# Reading a nanobody interface with YgiN, swap by swap

A methionine sits on a helix of the quinol monooxygenase YgiN from Alphaproteobacteria, offering a flexible, oily side chain to a would-be partner. The site around it combines more methionines and polar helical residues with a strand that carries both positive and negative charge. Here we compare a series of nanobody variants against that site, each made from the best design so far. All the structures and binding effects described are computed predictions, not laboratory measurements.

The target sequence: MLILMGHITLAPSDVAEFLADTRDFVANTRKLDGCLFYSIAMDDQASGRVLTVERWKDQDALTAHTQRPEMAEVMGKWMGTIKMDIQKYDASNERDLTN

The starting nanobody: DVQLVESGGGLVQAGGSLRLSCAASGFTLSYYDVYWGRQAPGKGREWVSGILFGNLVIAYASSVKGRFTISRDNAKNTLYLQMNNLKPEDTALYYCARHERRNTLKYEYWGQGTQVTVSS

This is the structural model for those sequences.
């Protein structure tokens, strides 16, 4: 299982448009068979900081998502505006919070 | 030391073509997200095109999509930008850059740039 998490930072005045532009992309991503968790959410308005957290079944699922035409479209619009600080981790031994 | 050296700029008439090169040293291009940017006189930097997520995504700014092609030669550790159907609006200093994946130092490595001037 893969966990991706980190921040996307942009000018505070652009955050609302970024979140609106990515809303359908996020909703469609959540429907993917290998997508276990996917969220892009406001973290801190004043610094223009957006939180992203993703869980993927495996690398093949993440790779397929990354290669979607919608990814290139989003990156073509936003890559010049955003800074990404996101890392990928292998995760194992998932269990209920109380165990 | 990380270095990026751009070349291939020049004076060209509108409708013409140029191919820019960016030779990288001190790191392996394929391990990083890399891009071309440009800066016209009196304007801020503009992102042009990038190879992202380990060569999985190639993206273009809308102003250049369909006219410019980014590519990479891993054996030569060199990034390219093929620019076709050039317009006066494409006149700028073109630079290549490497994205930092961590937000701790906010540094991008970039070269000195190569000038592209498109005459009408």
């Amino acid at each position: 299982m893969l966990i991706l998490m980190g921040h996307i930072t942009l000018a505070p005045s652009d955050v609302a448009e970024f979140l609106a532009d990515t809303r359908d992309f996020v909703a469609n991503t959540r429907k993917l068979d290998g997508c276990l968790f996917y969220s892009i959410a406001m973290d801190d308005q004043a610094s223009g900081r957006v939180l992203t957290v993703e869980r993927w079944k495996d690398q093949d699922a993440l790779t397929a998502h990354t290669q979607r035409p919608e990814m290139a479209e989003v990156m073509g619009k936003w890559m010049g505006t955003i800074k990404m600080d996101i890392q990928k981790y292998d995760a194992s031994n998932e269990r209920d919070l109380t165990n | 030391d990380v270095q990026l050296v751009e070349s291939g700029g020049g004076l060209v008439q509108a409708g013409g073509s140029l191919r820019l090169s960016c030779a990288a040293s001190g790191f392996t291009l394929s391990y990083y997200d890399v891009y071309w940017g440009r800066q016209a006189p009196g304007k801020g930097r503009e992102w042009v095109s990038g190879i992202l997520f380990g060569n999985l995504v190639i993206a273009y700014a809308s102003s250049v999509k369909g006219r410019f092609t980014i590519s990479r030669d891993n054996a030569k550790n060199t990034l390219y930008l093929q620019m076709n159907n050039l317009k006066p609006e494409d006149t700028a200093l073109y630079y290549c850059a490497r994205h930092e994946r961590r937000n701790t130092l906010k540094y991008e490595y970039w070269g000195q740039g190569t000038q592209v001037t498109v005459s009408s």

That methionine is the target's M75. In the starting model, the binder's CDR2 loop meets it with L52, F53 and A59, while L56 and V57 cover the neighboring helical surface. The binder's framework residue W47 lies against target G76, M79 and G80.

## F53→H/L56→D

Swapping F53→H/L56→D in CDR2 is predicted to destabilize the complex severely. In the starting design, F53 nestles among target T66, M71, M75 and M84, and L56 rests against target T63, T66 and Q67. The variant cannot be placed reliably, so its contacts are unknown. A more polar ring and a charged aspartate probably make poor substitutes for hydrophobic side chains, though their effects cannot be separated here.

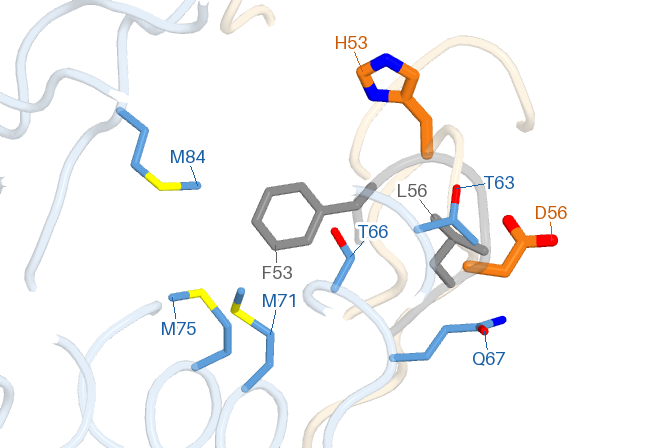
F53→H/L56→D laid onto the earlier pose, with old side chains in gray, new ones in orange, and target T63, T66, Q67, M71, M75 and M84 in blue. In every panel, a dashed line is a polar contact in that particular model; only those that persist from model to model count as bonds in the text.

## R102→Y/L105→G

In CDR3, R102→Y/L105→G is predicted to destabilize the complex. Beforehand, R102 only grazes target D85 and Q87, and L105 has no lasting contact; afterward, the binding geometry is uncertain. Such thin contacts explain little. Losing a positive charge near the aspartate could matter, as could loosening the loop with glycine.

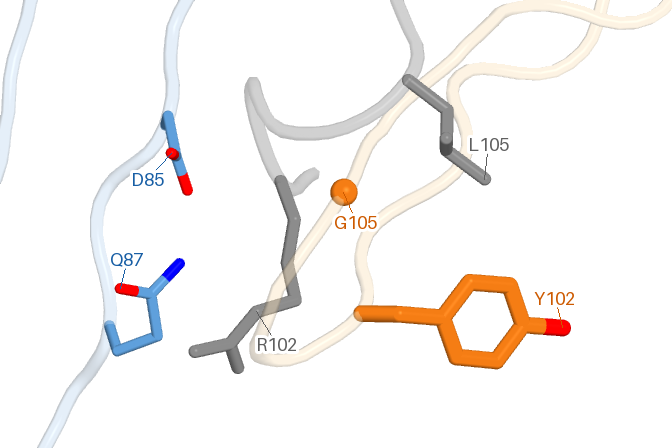
R102→Y/L105→G overlaid on the earlier pose, near target D85 and Q87.

## F53→V

On its own, F53→V brings a large predicted destabilization. The phenylalanine reaches from CDR2 to target T66, M71, M75 and M84, and with valine the model finds no convincing arrangement. Valine is hydrophobic too, so oiliness alone seems insufficient. Methionines fit well against broad aromatic faces, and a short, branched side chain probably leaves that space unfilled.

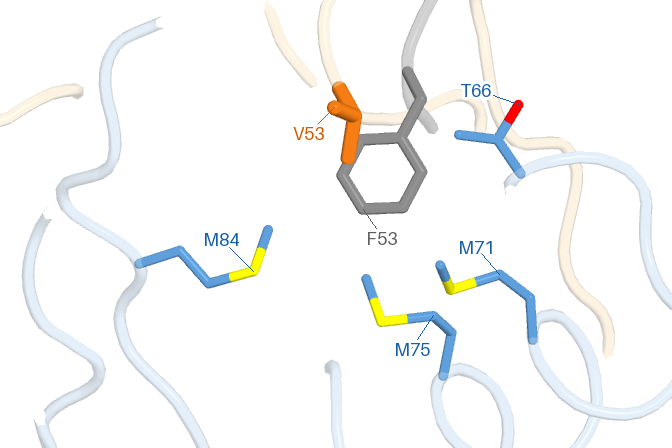
F53→V with target T66, M71, M75 and M84.

## H99→E

The CDR3 swap H99→E is predicted to stabilize the complex. Histidine and glutamate both just brush target M79, so the contacts do not explain the gain. A negative charge might suit the site's lysine, target K83, but no direct pairing appears in this design. E99 is carried forward in the new best design so far.

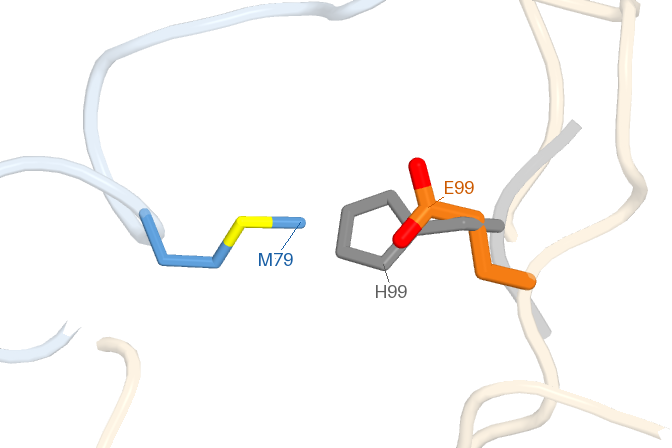
H99→E beside target M79.

## T104→H/K106→F

Further along CDR3, T104→H/K106→F is predicted to stabilize the complex greatly. T104 lies along target K83, M84 and D85, whereas H104 concentrates on D85, resting against it and forming a hydrogen bond. K106 has no consistent partner, while F106 lightly touches target K83. The binder's R101 also gains a hydrogen bond to the backbone of target M84.

The loop appears to fit the strand better, and removing a lysine near K83 may ease charge repulsion. Neither swap can take the credit alone, and both join E99 in the best design so far.

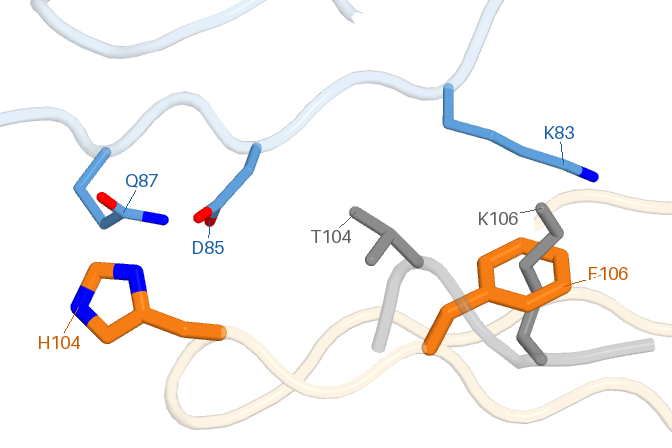
T104→H/K106→F with target K83, D85 and Q87, the old binder laid onto the new pose.

## L56→Y/F106→W

Pairing a CDR2 swap with one in CDR3, L56→Y/F106→W is predicted to destabilize the complex sharply. Y56 keeps leucine's contacts with target T63 and Q67 but loses T66. W106 sits against target K83 and M84, more fully than phenylalanine does, and the binder's R101 gains a salt bridge to target D85.

New contacts evidently do not guarantee a better design. A poorer fit at T66 may outweigh them, or the tryptophan may carry a cost of its own. Neither swap is kept.

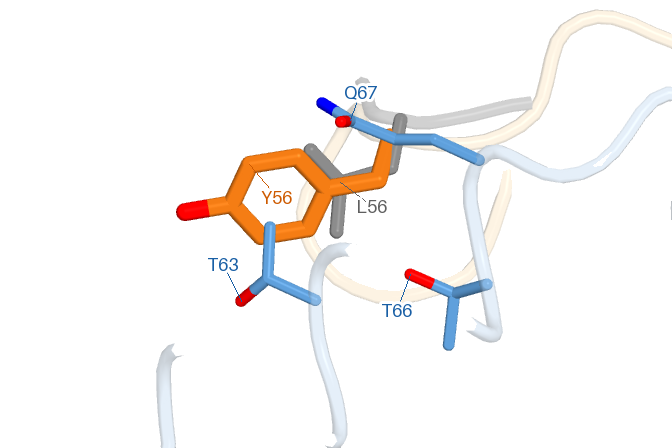
L56→Y with target T63, T66 and Q67.

## H104→G

Removing a CDR3 side chain with H104→G is predicted to destabilize the complex. Histidine both leans on target D85 and hydrogen-bonds to it, while glycine hardly reaches it. This single swap suggests that the histidine contributes in its own right, although glycine's extra flexibility could add to the loss.

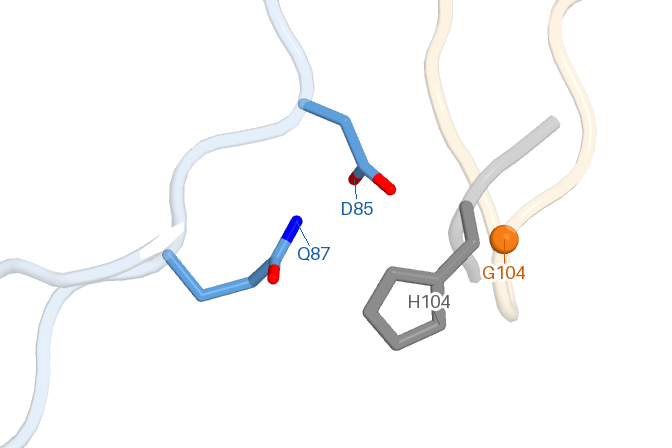
H104→G near target D85 and Q87.

## F53→N/L56→F

With F53→N/L56→F, the predicted complex is strongly destabilized. The original CDR2 pair spans the target surface from T63 and Q67 to M71, M75 and M84; the variant has no dependable placement. Small, polar asparagine is probably a poor partner for the methionines, and an aromatic ring at position 56 does not rescue the design.

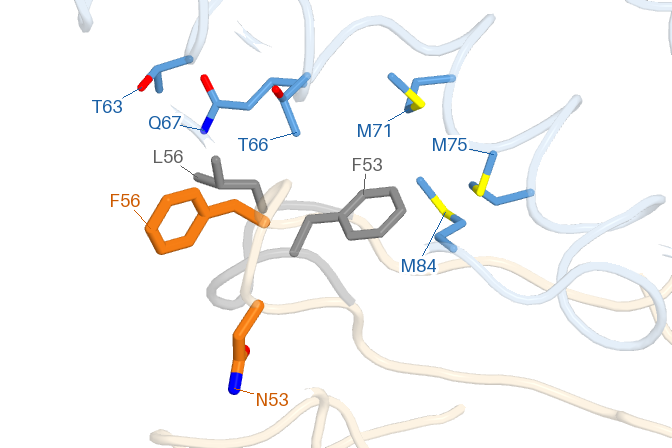
F53→N/L56→F overlaid on the earlier pose, with target T63, T66, Q67, M71, M75 and M84.

## I58→V/A59→Y

The neighboring CDR2 swaps I58→V/A59→Y are predicted to destabilize the complex heavily. I58 only skims target A72, but A59 sits against A72 and M75. After the swaps, the model cannot settle on a binding mode. A tyrosine may simply be too large where alanine's methyl group meets the helix, though an effect of V58 cannot be excluded.

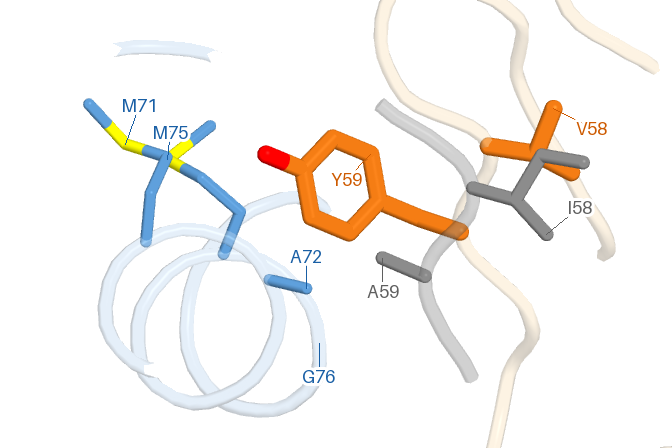
I58→V/A59→Y with target M71, A72, M75 and G76.

## F53→D

A large predicted destabilization follows F53→D. The ring that contacts target T66, M71, M75 and M84 is gone, and no trustworthy pose remains. Burying aspartate among methionines would strip water from a charge without supplying a countercharge. Together with the valine result, this points to a need for both size and nonpolar character at this CDR2 position.

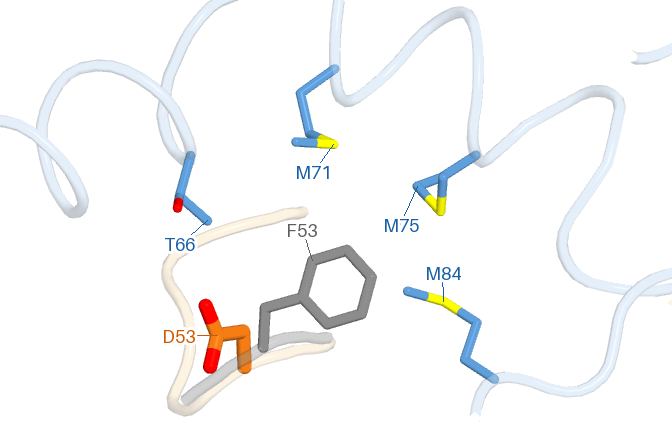
F53→D laid onto the earlier pose, among target T66, M71, M75 and M84.

## L56→N/I58→M

The CDR2 combination L56→N/I58→M is predicted to destabilize the complex by a wide margin. Leucine covers target T63, T66 and Q67, whereas asparagine holds no steady contact. M58, like isoleucine, only brushes target A72.

Nearby, the binder's N55 gains a hydrogen bond to target T66, and its V57 trades target A72 for Q67. The loop seems to shift, with the new interactions failing to make up for the lost packing.

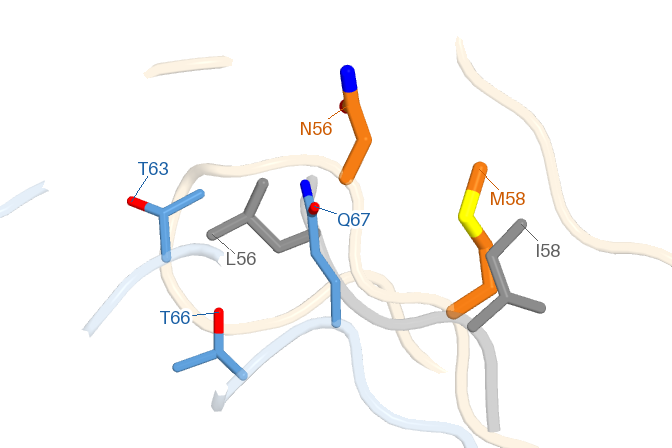
L56→N/I58→M with target T63, T66 and Q67.

## V57→Q/A59→I

Swapping V57→Q/A59→I strongly destabilizes the predicted complex. V57 contacts target T66 and A72, while Q57 meets Q67 instead. I59 retains alanine's partners, target A72 and M75. The changes spread through CDR2: L52 loses target M75, and L56 loses target T66 and Q67. The larger side chains may prop the loop away from the surface.

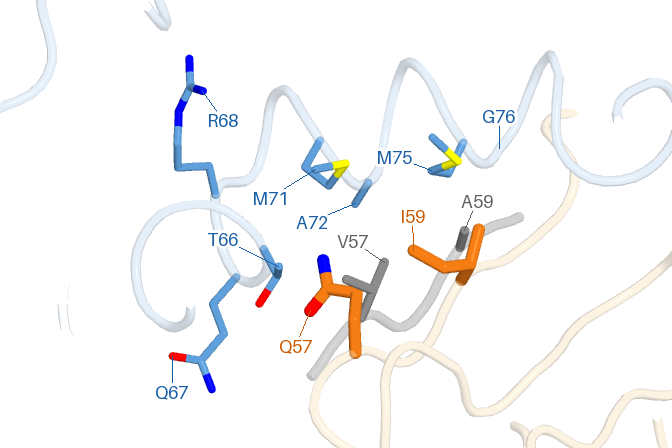
V57→Q/A59→I with target T66, Q67, R68, M71, A72, M75 and G76.

## V57→F/R101→H

For V57→F/R101→H, the prediction is a severely destabilized complex. Before the swaps, V57 in CDR2 touches target T66 and A72, and R101 in CDR3 lies against target M84 and hydrogen-bonds to its backbone. The variant's position is too uncertain to read contacts from. Crowding by phenylalanine and the loss of arginine's reach are both plausible causes.

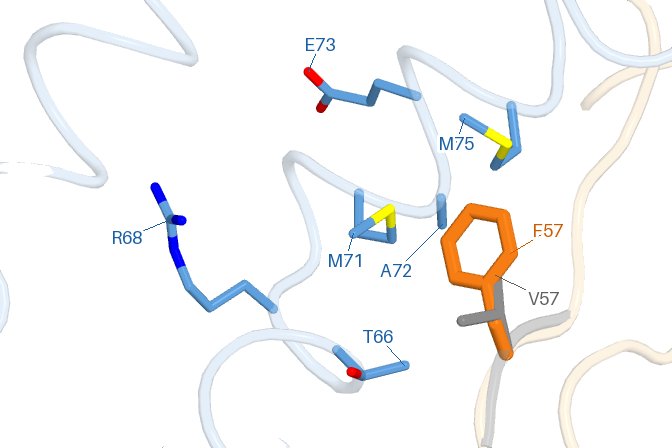
V57→F overlaid on the earlier pose, with target T66, R68, M71, A72, E73 and M75.

## A59→V

The single CDR2 swap A59→V is predicted to destabilize the complex greatly. Alanine contacts target A72 and M75, but valine keeps only M75, and the binder's L52 loses its own hold on that methionine. There seems to be very little room here, which also fits the designs carrying tyrosine or isoleucine at this position.

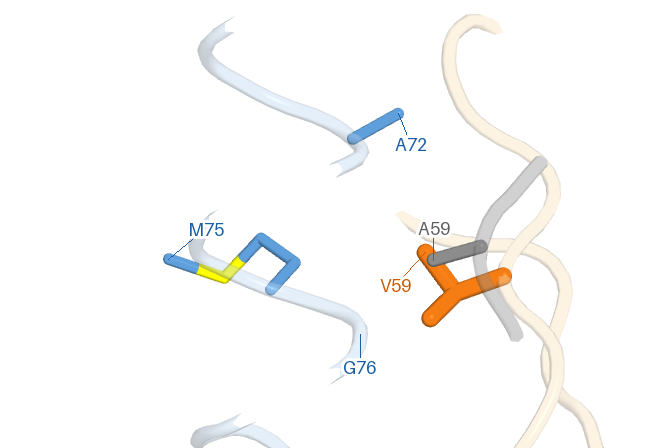
A59→V with target A72, M75 and G76.

## L56→A

Trimming a CDR2 side chain with L56→A is predicted to destabilize the complex. Leucine lies across target T63, T66 and Q67, while alanine loses T63 and only grazes the others. This design isolates position 56 and suggests that leucine's reach is useful. Even polar residues such as threonine and glutamine have carbon surfaces for a hydrophobic side chain to cover.

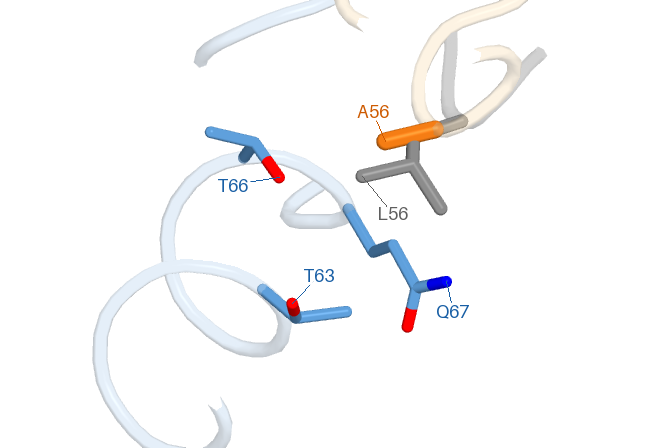
L56→A with target T63, T66 and Q67.

## L52→Y/R101→F

Together, L52→Y/R101→F destabilize the complex in the prediction. In CDR2, Y52 keeps leucine's contacts with target M75 and M79. In CDR3, F101 gives up arginine's hydrogen bond to the backbone of target M84 and spreads over K83, M84 and D85.

Elsewhere on the binder, V57 gains target M75, E99 forms a salt bridge with target K83, and A59 loses target A72. These mixed changes single out no cause, and neither swap is kept.

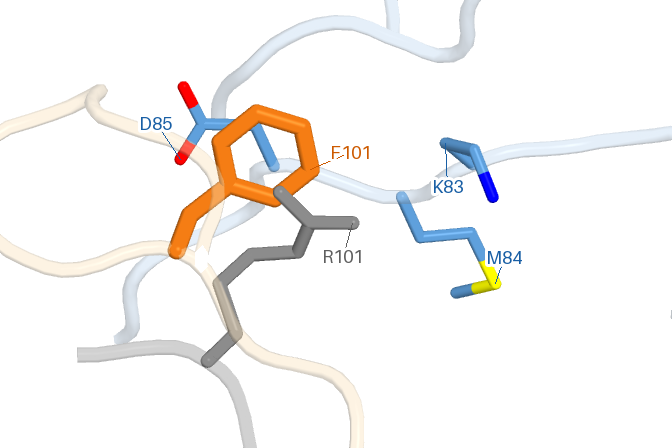
R101→F with target K83, M84 and D85.

## Y31→D/R101→M

The swaps Y31→D/R101→M are predicted to stabilize the complex. Position 31, in CDR1, makes no persistent target contact as either residue. In CDR3, R101 touches target M84 and bonds to its backbone, whereas M101 rests against D85.

The contacts do not readily explain the gain, though they show that the hydrogen bond is dispensable here. A flexible, neutral side chain may suit the strand, or the binder's more negative charge may help. Both swaps are carried forward.

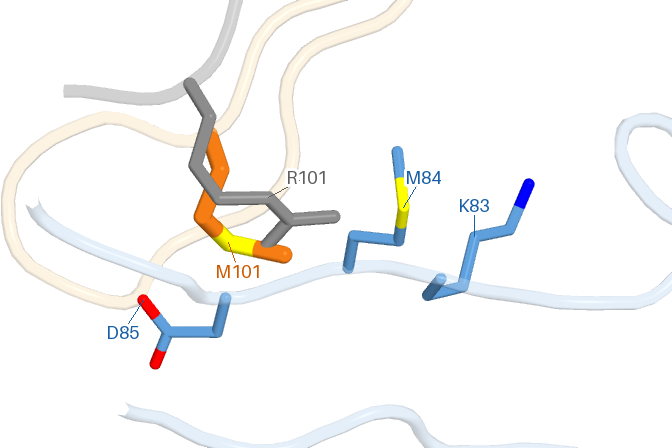
R101→M with target K83, M84 and D85.

## The overall best: Y31→D/H99→E/R101→M/T104→H/K106→F

This design is predicted to form a far more stable complex than the starting nanobody, and its interface is modelled with confidence.

Its sequence: DVQLVESGGGLVQAGGSLRLSCAASGFTLSDYDVYWGRQAPGKGREWVSGILFGNLVIAYASSVKGRFTISRDNAKNTLYLQMNNLKPEDTALYYCAREEMRNHLFYEYWGQGTQVTVSS

CDR2 is unchanged and still covers the helical surface. Along the target's strand, the binder's E99 forms a salt bridge with K83, and F106 rests against the same lysine. The binder's M101 and H104 both contact target D85, with H104 supplying a hydrogen bond.

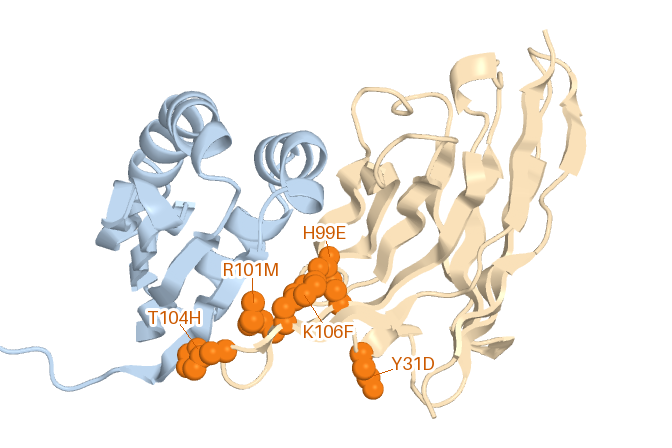
The whole final complex, with the target in pale blue, the binder in pale orange and side chains that differ from the start as orange spheres.

## What this target wants from a binder

On the helical surface, the predictions favor closely fitted hydrophobic side chains. That means phenylalanine at binder position 53 among target M71, M75 and M84, leucine at 56 across target T63, T66 and Q67, and a small alanine at 59 against target A72 and M75. The binder's W47, L52 and V57 complete this patch, although none is varied alone.

Along the strand, they favor glutamate at binder position 99, near target K83, and a hydrogen-bonding histidine at 104, facing target D85. Nonpolar M101 and F106 fit alongside them, but each arrives with another swap, so its individual value is uncertain.

The changes to avoid, by these predictions, are a small or charged residue at 53, a shortened side chain at 56, extra bulk at 59 and glycine at 104. Designs with polar or aromatic residues at 56, or larger ones at 57, also fare badly, though that evidence comes only from paired swaps.